# Side-chain changes at a nanobody interface with a redoxin domain

The target was a redoxin domain-containing protein from Maridesulfovibrio, and the sequence used may represent one domain of it.

Target sequence: MNKLIPTFLLLAIFLGTAAYAEPPQKGDPFPNITLSGKLSAAQQNYLGINEDGPLNIAAIDAEFIIIEIYSMYCPHCQKEAPAVNNLYDKLKNSKTGNRMKLIGIGAGNSEFEIDFFKKKYKIKFPLFEDGDLSIHTATGEAGTPHFFLIHNINGKLKTVYSHKGRMGNPVDFLKSLKEAAGI

Starting nanobody sequence: QVQLQESGGGLVQAGGSLRLSCAASGNIYIIILSGWYRQAPGKEREFVASINLIGGTRYADSVKGRFTISRDNAKNTVYLQMNSLKPEDTAVYYCAVAAILDDNGIPTRRYWGQGTQVTVSS

Predicted starting complex, target first:
């Protein structure tokens, strides 16, 4: 009696384009997205990178990554910009800032829109383009602004906080982020 | 909410042309990005072309030079002119928009059309 050995299908399912019905929540994996944008030398140092060109989000030299999904056309995002700058300042001036880095991703925004927003609202943290909405689609088509906190565990990305809308008081928001991170 | 009505699909011989239209209606404050995607049988949906609010366009490498995206802001309509069509362009073509629906300023999500079949015979 001849026995066919079952084929082991170790298929890495191609889910790089998978869309969530909603943004990733606490405990969900976070998609391994590619970031595009021009960074100043200071911003490269902030993220612990030395590379030109596209950046894998897991290559950011931080245990935790705070992501603001925003749009230049979003009035709430425009109003939120001072508070997010304040959050950046508090991170930069604390021990927490060594473990936790802040970036922004401009949903539907090209390099022009990123640069305009950066200059107009004096954005201090790195901003990345998403002109084709590929990142926005992969991260659940969140209304803007939306904040994620991502735990980078040796290149494996896990969502530990997901927040719809404006942050409120930056001090309290940072406390919420630290609590979610367990630090 | 937003409704998208696609039209202009059909059967065409290789080398031929089609023009797709997608009319958006509903409670829309502003459309920040309009685009076309396609899905062939047994394949994942893929990006084809997009046009943003300031007129910037993007194209998939496979369609550059053959397809042109354009937009009529007065009609909230986006177009895809498809020239020099090939059998590998055969797919269901989907219109998608990212829109801000109210003065919250939050794009609530991307909205998708139902799709229109494009078939290119050899």
């Amino acid at each position: 009696m001849n026995k066919l050995i079952p084929t082991f299908l170790l298929l890495a399912i191609f889910l790089g384009t998978a869309a969530y019905a909603e943004p990733p929540q606490k405990g969900d994996p976070f998609p391994n997205i590619t970031l595009s944008g021009k960074l100043s030398a200071a911003q490269q140092n902030y993220l612990g990178i030395n590379e030109d060109g596209p950046l894998n989000i897991a290559a950011i030299d931080a245990e935790f990554i705070i992501i603001e999904i925003y749009s230049m056309y979003c009035p709430h995002c425009q109003k939120e910009a001072p508070a997010v700058n304040n959050l950046y300042d508090k991170l930069k001036n604390s021990k927490t800032g060594n473990r936790m880095k802040l970036i922004g991703i401009g949903a539907g925004n090209s390099e022009f829109e990123i640069d305009f927003f950066k200059k107009k609202y004096k954005i201090k943290f790195p901003l990345f383009e998403d002109g084709d909405l590929s990142i926005h689609t992969a991260t659940g088509e969140a209304g803007t602004p939306h904040f994620f906190l991502i735990h980078n565990i040796n290149g494996k990305l896990k969502t530990v906080y997901s927040h719809k809308g404006r942050m409120g008081n930056p001090v309290d928001f940072l406390k919420s982020l630290k609590e979610a991170a367990g630090i | 909410q937003v409704q998208l009505q696609e039209s202009g699909g059909g059967l065409v011989q290789a080398g031929g042309s089609l023009r797709l239209s997608c009319a958006a209606s509903g409670n829309i404050y502003i459309i920040i990005l309009s685009g076309w995607y396609r899905q062939a049988p047994g394949k994942e949906r893929e990006f084809v072309a997009s046009i943003n609010l300031i007129g910037g366009t993007r194209y998939a490498d496979s369609v550059k030079g053959r397809f042109t995206i354009s937009r009529d802001n007065a009609k909230n309509t986006v177009y895809l002119q498809m020239n020099s069509l090939k059998p590998e362009d055969t797919a269901v073509y989907y219109c998608a928009v990212a829109a801000i629906l109210d003065d919250n300023g939050i794009p609530t999500r991307r909205y998708w059309g139902q799709g229109t079949q494009v078939t290119v015979s050899s």

The site on the target comprised the stretch from Tyr73 to His76, a helical patch at Phe112 and Glu113, and residues between Glu129 and Thr144. The nanobody met it with all three binding loops, CDR1, CDR2 and CDR3. Numbering is sequential along each chain and follows no antibody scheme. All structures, and each change's effect on binding, were computed rather than measured.

## CDR3 and CDR1 beside target Thr144 and Tyr73

The first candidate changed CDR3 Pro107 to Ser and was predicted to bind better than the starting design, becoming the running best. Proline had rested against target Thr144, whereas serine only grazed Gly143 and Thr144. The lighter contact did not explain the gain, although removing proline's ring may have let the loop settle more comfortably.

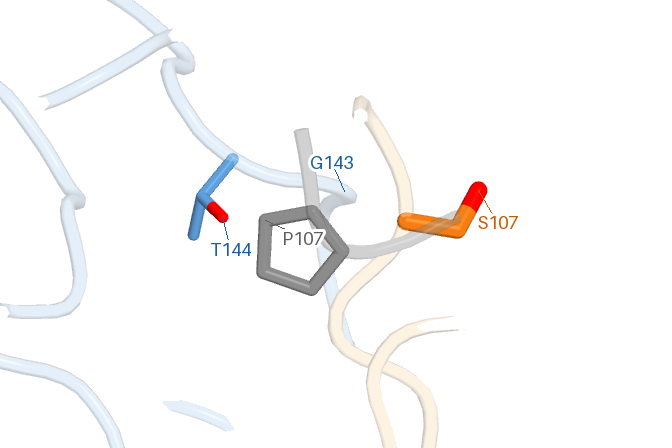
Binder Pro107 to Ser near target Gly143 and Thr144, with the old side chain gray, the new one orange and target residues blue. In every panel, a dashed line is a polar contact in that particular model; the text counts only contacts that most of the models share.

Changing Ile30 to Leu together with Ile32 to Thr in CDR1 gave a candidate expected to be a weaker binder. Both isoleucines had lain against target Tyr73. The new complex could not be modelled reliably, and the pair alone did not show which change mattered.

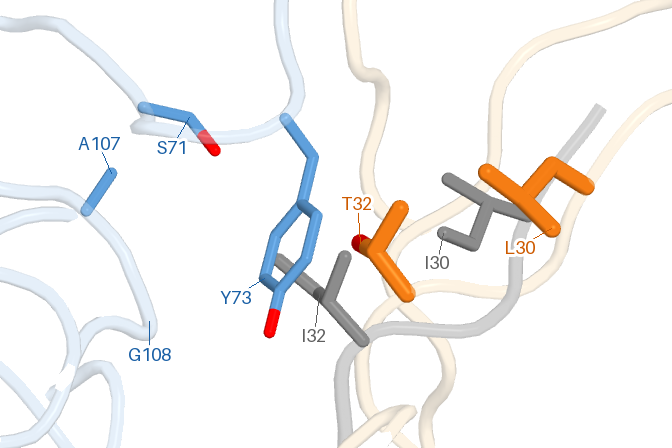
Binder Ile30 to Leu and Ile32 to Thr, with target Ser71, Tyr73, Ala107 and Gly108.

Ile32 to Thr on its own was also predicted to bind worse. Threonine keeps isoleucine's branching but is smaller and polar, so it probably offered a poorer surface to the ring of target Tyr73. No dependable structure was available to confirm this.

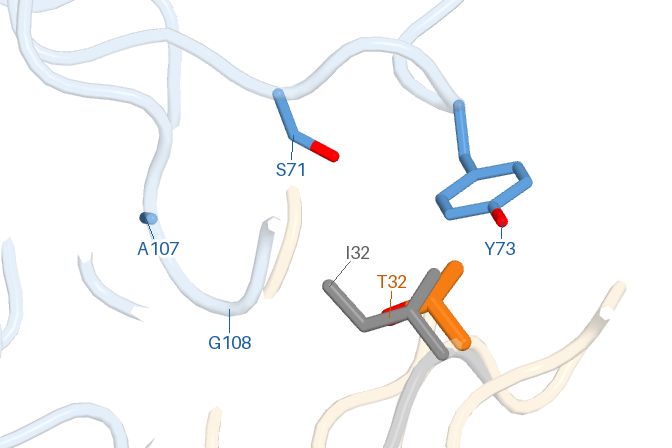
Binder Ile32 to Thr beside target Ser71, Tyr73, Ala107 and Gly108.

A CDR3 candidate combined Asn104 to Asp, Ile106 to Ser, Thr108 to Asp and Arg109 to Gln, and was expected to be a far weaker binder. In the running best, Ile106 leaned on target His76 and Thr108 hydrogen-bonded to target Thr144, while Asn104 and Arg109 brushed target His76 and Glu141, respectively. The new arrangement was uncertain. Lost nonpolar surface and added negative charge near Glu141 were both plausible causes.

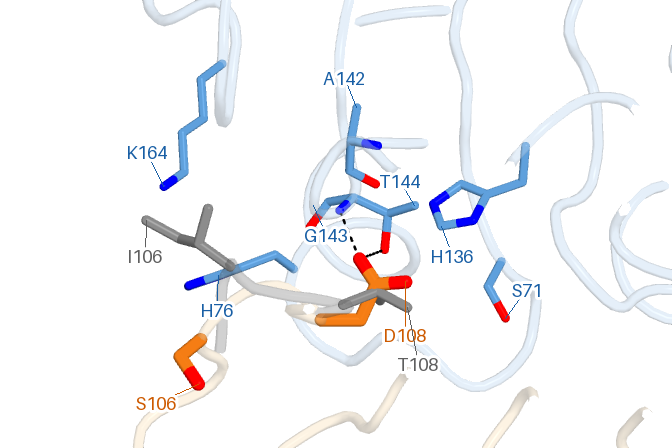
Binder Thr108 to Asp and Ile106 to Ser, with target residues including His76, His136 and Thr144.

## Around the target loop at Tyr73 and Cys74

With CDR3 Ile100 changed to Arg, the nanobody was predicted to bind far worse. Isoleucine had sat against target Tyr73 and Cys74. Arginine could not be placed with confidence, but a long, charged side chain would probably be costly to bury against these uncharged residues.

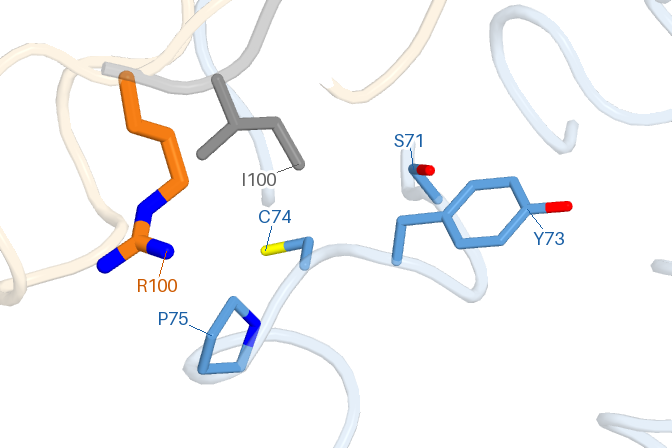
Binder Ile100 to Arg near target Ser71, Tyr73, Cys74 and Pro75.

Ile100 to Val yielded a candidate expected to be a weaker binder. Valine retains the nonpolar, branched character with one carbon fewer. Although its geometry was unresolved, the result suggested that reaching target Tyr73 and Cys74 required isoleucine's full length.

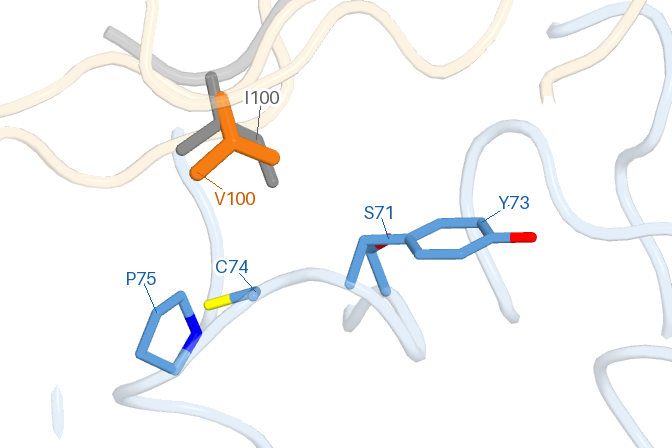
Binder Ile100 to Val beside target Ser71, Tyr73, Cys74 and Pro75.

The candidate carrying Ile100 to Trp was likewise predicted to bind worse, again without a trustworthy structure. Since smaller, larger and charged replacements had all fallen short, the space beside target Tyr73 and Cys74 appeared to select for shape as well as hydrophobicity. Ile100 was retained.

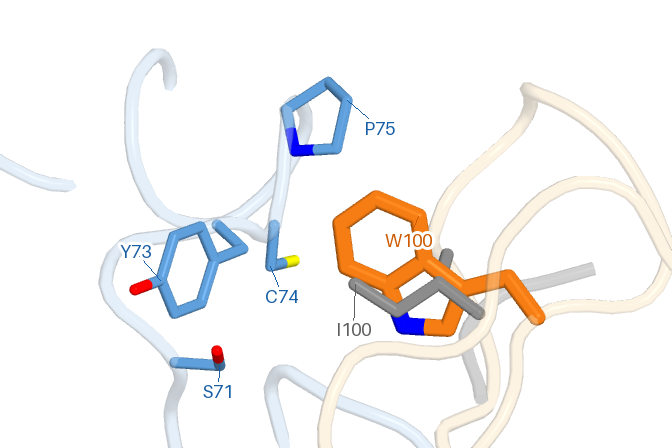
Binder Ile100 to Trp with target Ser71, Tyr73, Cys74 and Pro75.

In CDR1, Ile30 to Phe was expected to make a weaker binder. Isoleucine had contacted target Tyr73, and although aromatic rings can stack, no reliable arrangement emerged for phenylalanine. Its larger, rigid side chain may have been hard to accommodate.

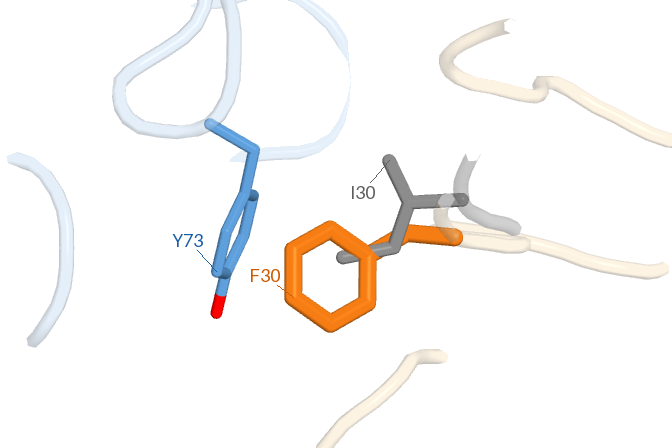
Binder Ile30 to Phe next to target Tyr73.

Changing CDR2 Leu53 to Ser left predicted binding about the same, and the running best kept leucine. Both residues lay against target Tyr73, and serine also formed a hydrogen bond to it. That bond may have offset the smaller nonpolar surface, as tyrosine can accept either kind of partner.

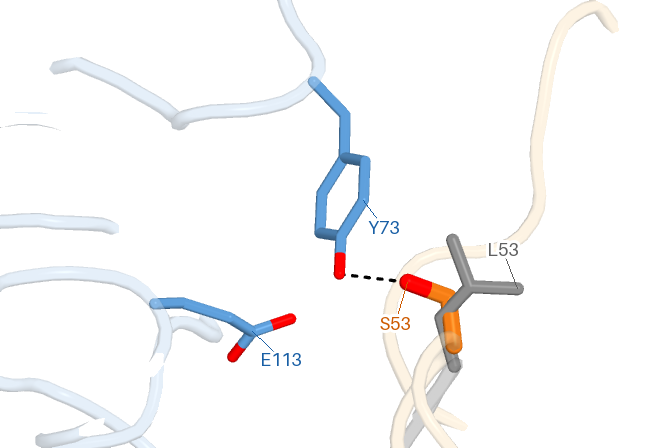
Binder Leu53 to Ser near target Tyr73 and Glu113.

When CDR1 Tyr29 was changed to Phe, the candidate was predicted to bind worse. Tyrosine had made only glancing contact with target Tyr73 and Pro75, and phenylalanine's position was uncertain. The result pointed to a role for the hydroxyl group, but the contacts did not reveal one.

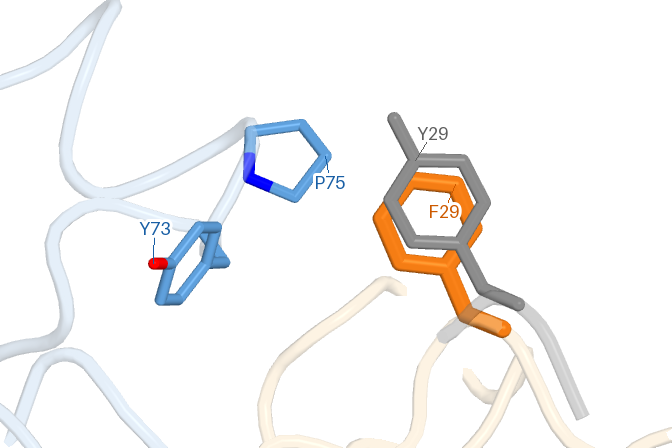
Binder Tyr29 to Phe beside target Tyr73 and Pro75.

## CDR3 along target His136 to Thr144

Thr108 to Leu produced a candidate expected to be a stronger binder, and it became the running best. Threonine's hydrogen bond to target Thr144 gave way to light contacts with target Ser71, Ala107, His136, Ala142, Gly143 and Thr144. The nanobody shifted, and its Arg110 gained a salt bridge with target Glu141. Leucine may have filled a shallow hollow, with the new charge pair adding to the benefit.

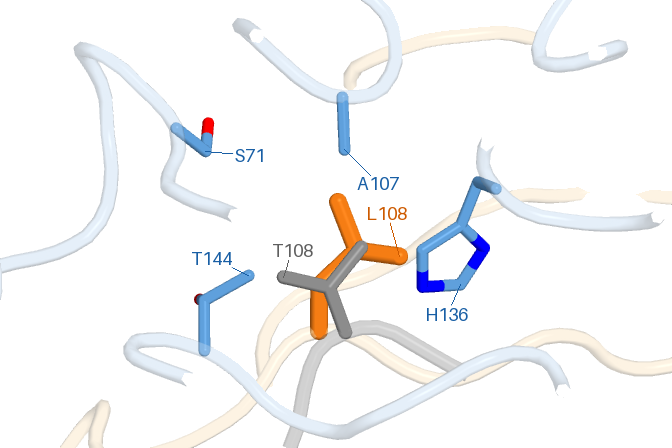
Binder Thr108 to Leu among target Ser71, Ala107, His136 and Thr144.

## CDR1 against target Tyr73

A candidate with Ile32 changed to Leu was predicted to bind worse. Isoleucine had touched target Tyr73 and Gly108, whereas leucine kept only Tyr73. The nanobody moved, and a new salt bridge from its Arg58 to target Asp132 evidently did not compensate. Together with the threonine result, this suggested that position 32 needed both isoleucine's shape and its nonpolar character.

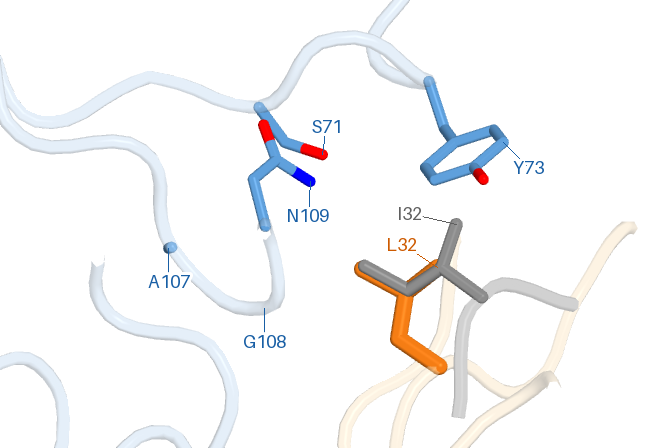
Binder Ile32 to Leu with target Ser71, Tyr73, Ala107, Gly108 and Asn109.

After Ile30 was changed to Gly, the candidate was expected to bind about as well as the running best, and it was not carried forward. This position's contact with target Tyr73 disappeared and the nanobody repositioned. The contact therefore seemed dispensable, making excess bulk a likelier explanation for the phenylalanine result.

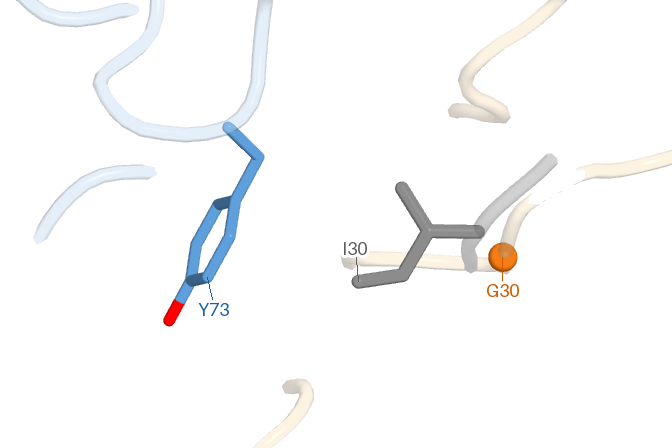
Binder Ile30 to Gly next to target Tyr73.

## CDR2 at target Phe112 and CDR3 at target His76

Leu53 to Tyr and Ile54 to Leu in CDR2 were combined with Asn104 to Ser and Gly105 to Ser in CDR3, and the candidate was predicted to bind better. All four changes entered the running best. Tyr53 stayed against target Tyr73, and Leu54 reached target Glu113 as well as Phe112. Ser104 still skimmed target His76, while Ser105 made a backbone hydrogen bond to it.

As the nanobody shifted, its Ile106 met target Pro75 and its Ser107 hydrogen-bonded to the backbone of target Thr144, although its Leu33 lost contact with target Asp132. The added hydrogen bonds may have helped, but no single change could be credited.

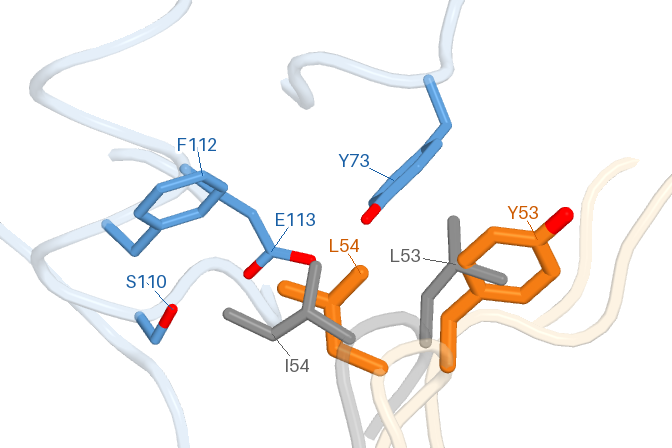
Binder Leu53 to Tyr and Ile54 to Leu near target Tyr73, Ser110, Phe112 and Glu113.

Pairing Leu54 to Lys with Ile106 to Asp gave a candidate expected to be a weaker binder. Lysine kept contact with target Phe112 but lost Glu113, despite their opposite charges. Aspartate lay against target Pro75 and now His76, and binder Arg109 came close to the similarly charged target Lys164. That repulsion, or the cost of holding charges against nonpolar rings, could have accounted for the decline.

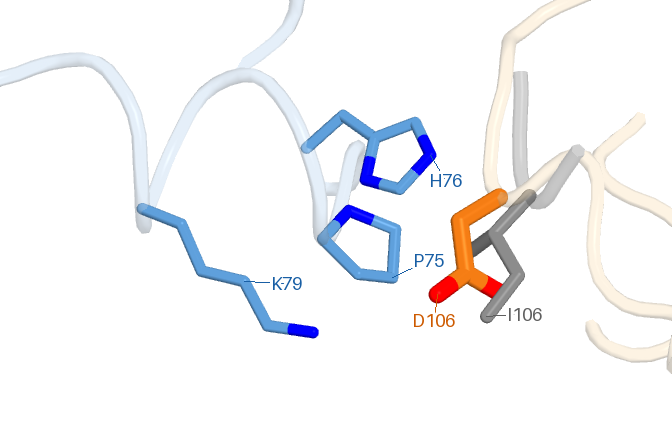
Binder Ile106 to Asp beside target Pro75, His76 and Lys79.

At the same positions, Leu54 to Ile with Ile106 to Val gave a candidate predicted to bind better, which became the running best. The restored Ile54 kept contact with target Phe112 and Glu113. Val106 touched target His76 in addition to Pro75, and binder Leu33 regained target Asp132. Compact, branched nonpolar residues appeared to suit these patches, though their separate contributions were not isolated.

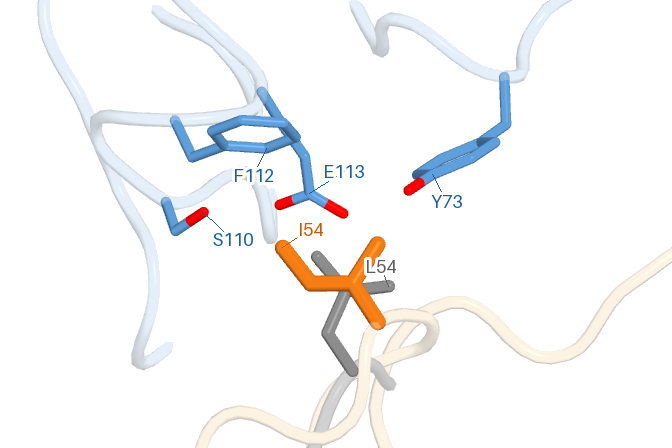
Binder Leu54 to Ile with target Tyr73, Ser110, Phe112 and Glu113.

Changing CDR1 Ile30 to Val alongside CDR2 Ile54 to Trp was expected to give a weaker binder, so neither change was kept. Valine lost steady contact with target Tyr73. Tryptophan hydrogen-bonded to Tyr73 and remained on target Phe112 but left Glu113, while binder Tyr29 lost contact with target Pro75. Because glycine had been tolerated at position 30, tryptophan's bulk was the likelier cause, although it was not tested alone.

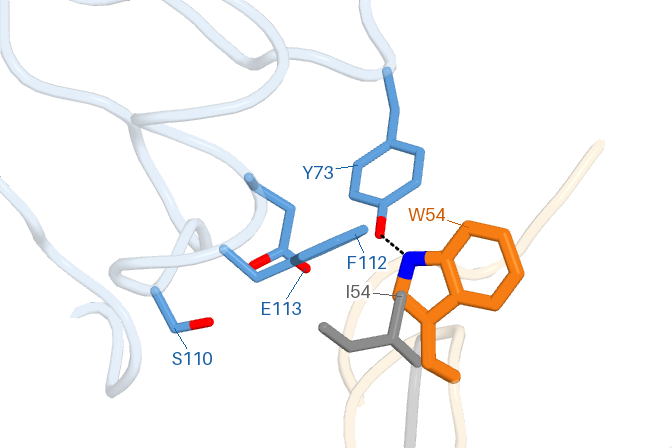
Binder Ile54 to Trp near target Tyr73, Ser110, Phe112 and Glu113.

## The interface as a whole

The best design overall carried Leu53 to Tyr, Asn104 to Ser, Gly105 to Ser, Ile106 to Val, Pro107 to Ser and Thr108 to Leu. It was predicted to bind far better than the starting nanobody, and its interface was modelled with confidence.

Final nanobody sequence: QVQLQESGGGLVQAGGSLRLSCAASGNIYIIILSGWYRQAPGKEREFVASINYIGGTRYADSVKGRFTISRDNAKNTVYLQMNSLKPEDTAVYYCAVAAILDDSSVSLRRYWGQGTQVTVSS

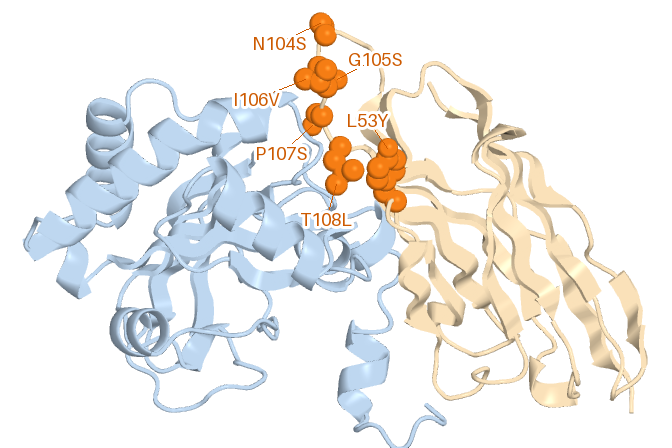
The final complex, with the target pale blue, the binder pale orange and side chains that differ from the start as orange spheres.

The predictions favored a closely fitted nonpolar surface around target Tyr73 and Cys74, with isoleucine at binder positions 32 and 100, and tyrosine at 29 beside target Pro75. Position 53 was more permissive, and position 30 tolerated losing its side chain. Branched aliphatic residues were favored at binder position 54 against target Phe112, at 106 against target Pro75 and His76, and at 108 beside target Thr144, although the evidence for 54 and 106 came from combined changes.

Polar contacts surrounded this surface. Binder Ser105 made a backbone hydrogen bond to target His76, while Ser107 and the Leu108 backbone bonded to target Thr144. Binder Arg58 and Arg110 paired with target Glu129 and Glu141, respectively, and binder Leu33 covered target Asp132 and Leu133, but these three positions were never varied.

The predictions disfavored reshaping Ile32 or Ile100, above all with arginine at 100, as well as phenylalanine at 29 or 30. They also argued against combinations that placed charge at 54, 106 or 108, or tryptophan at 54.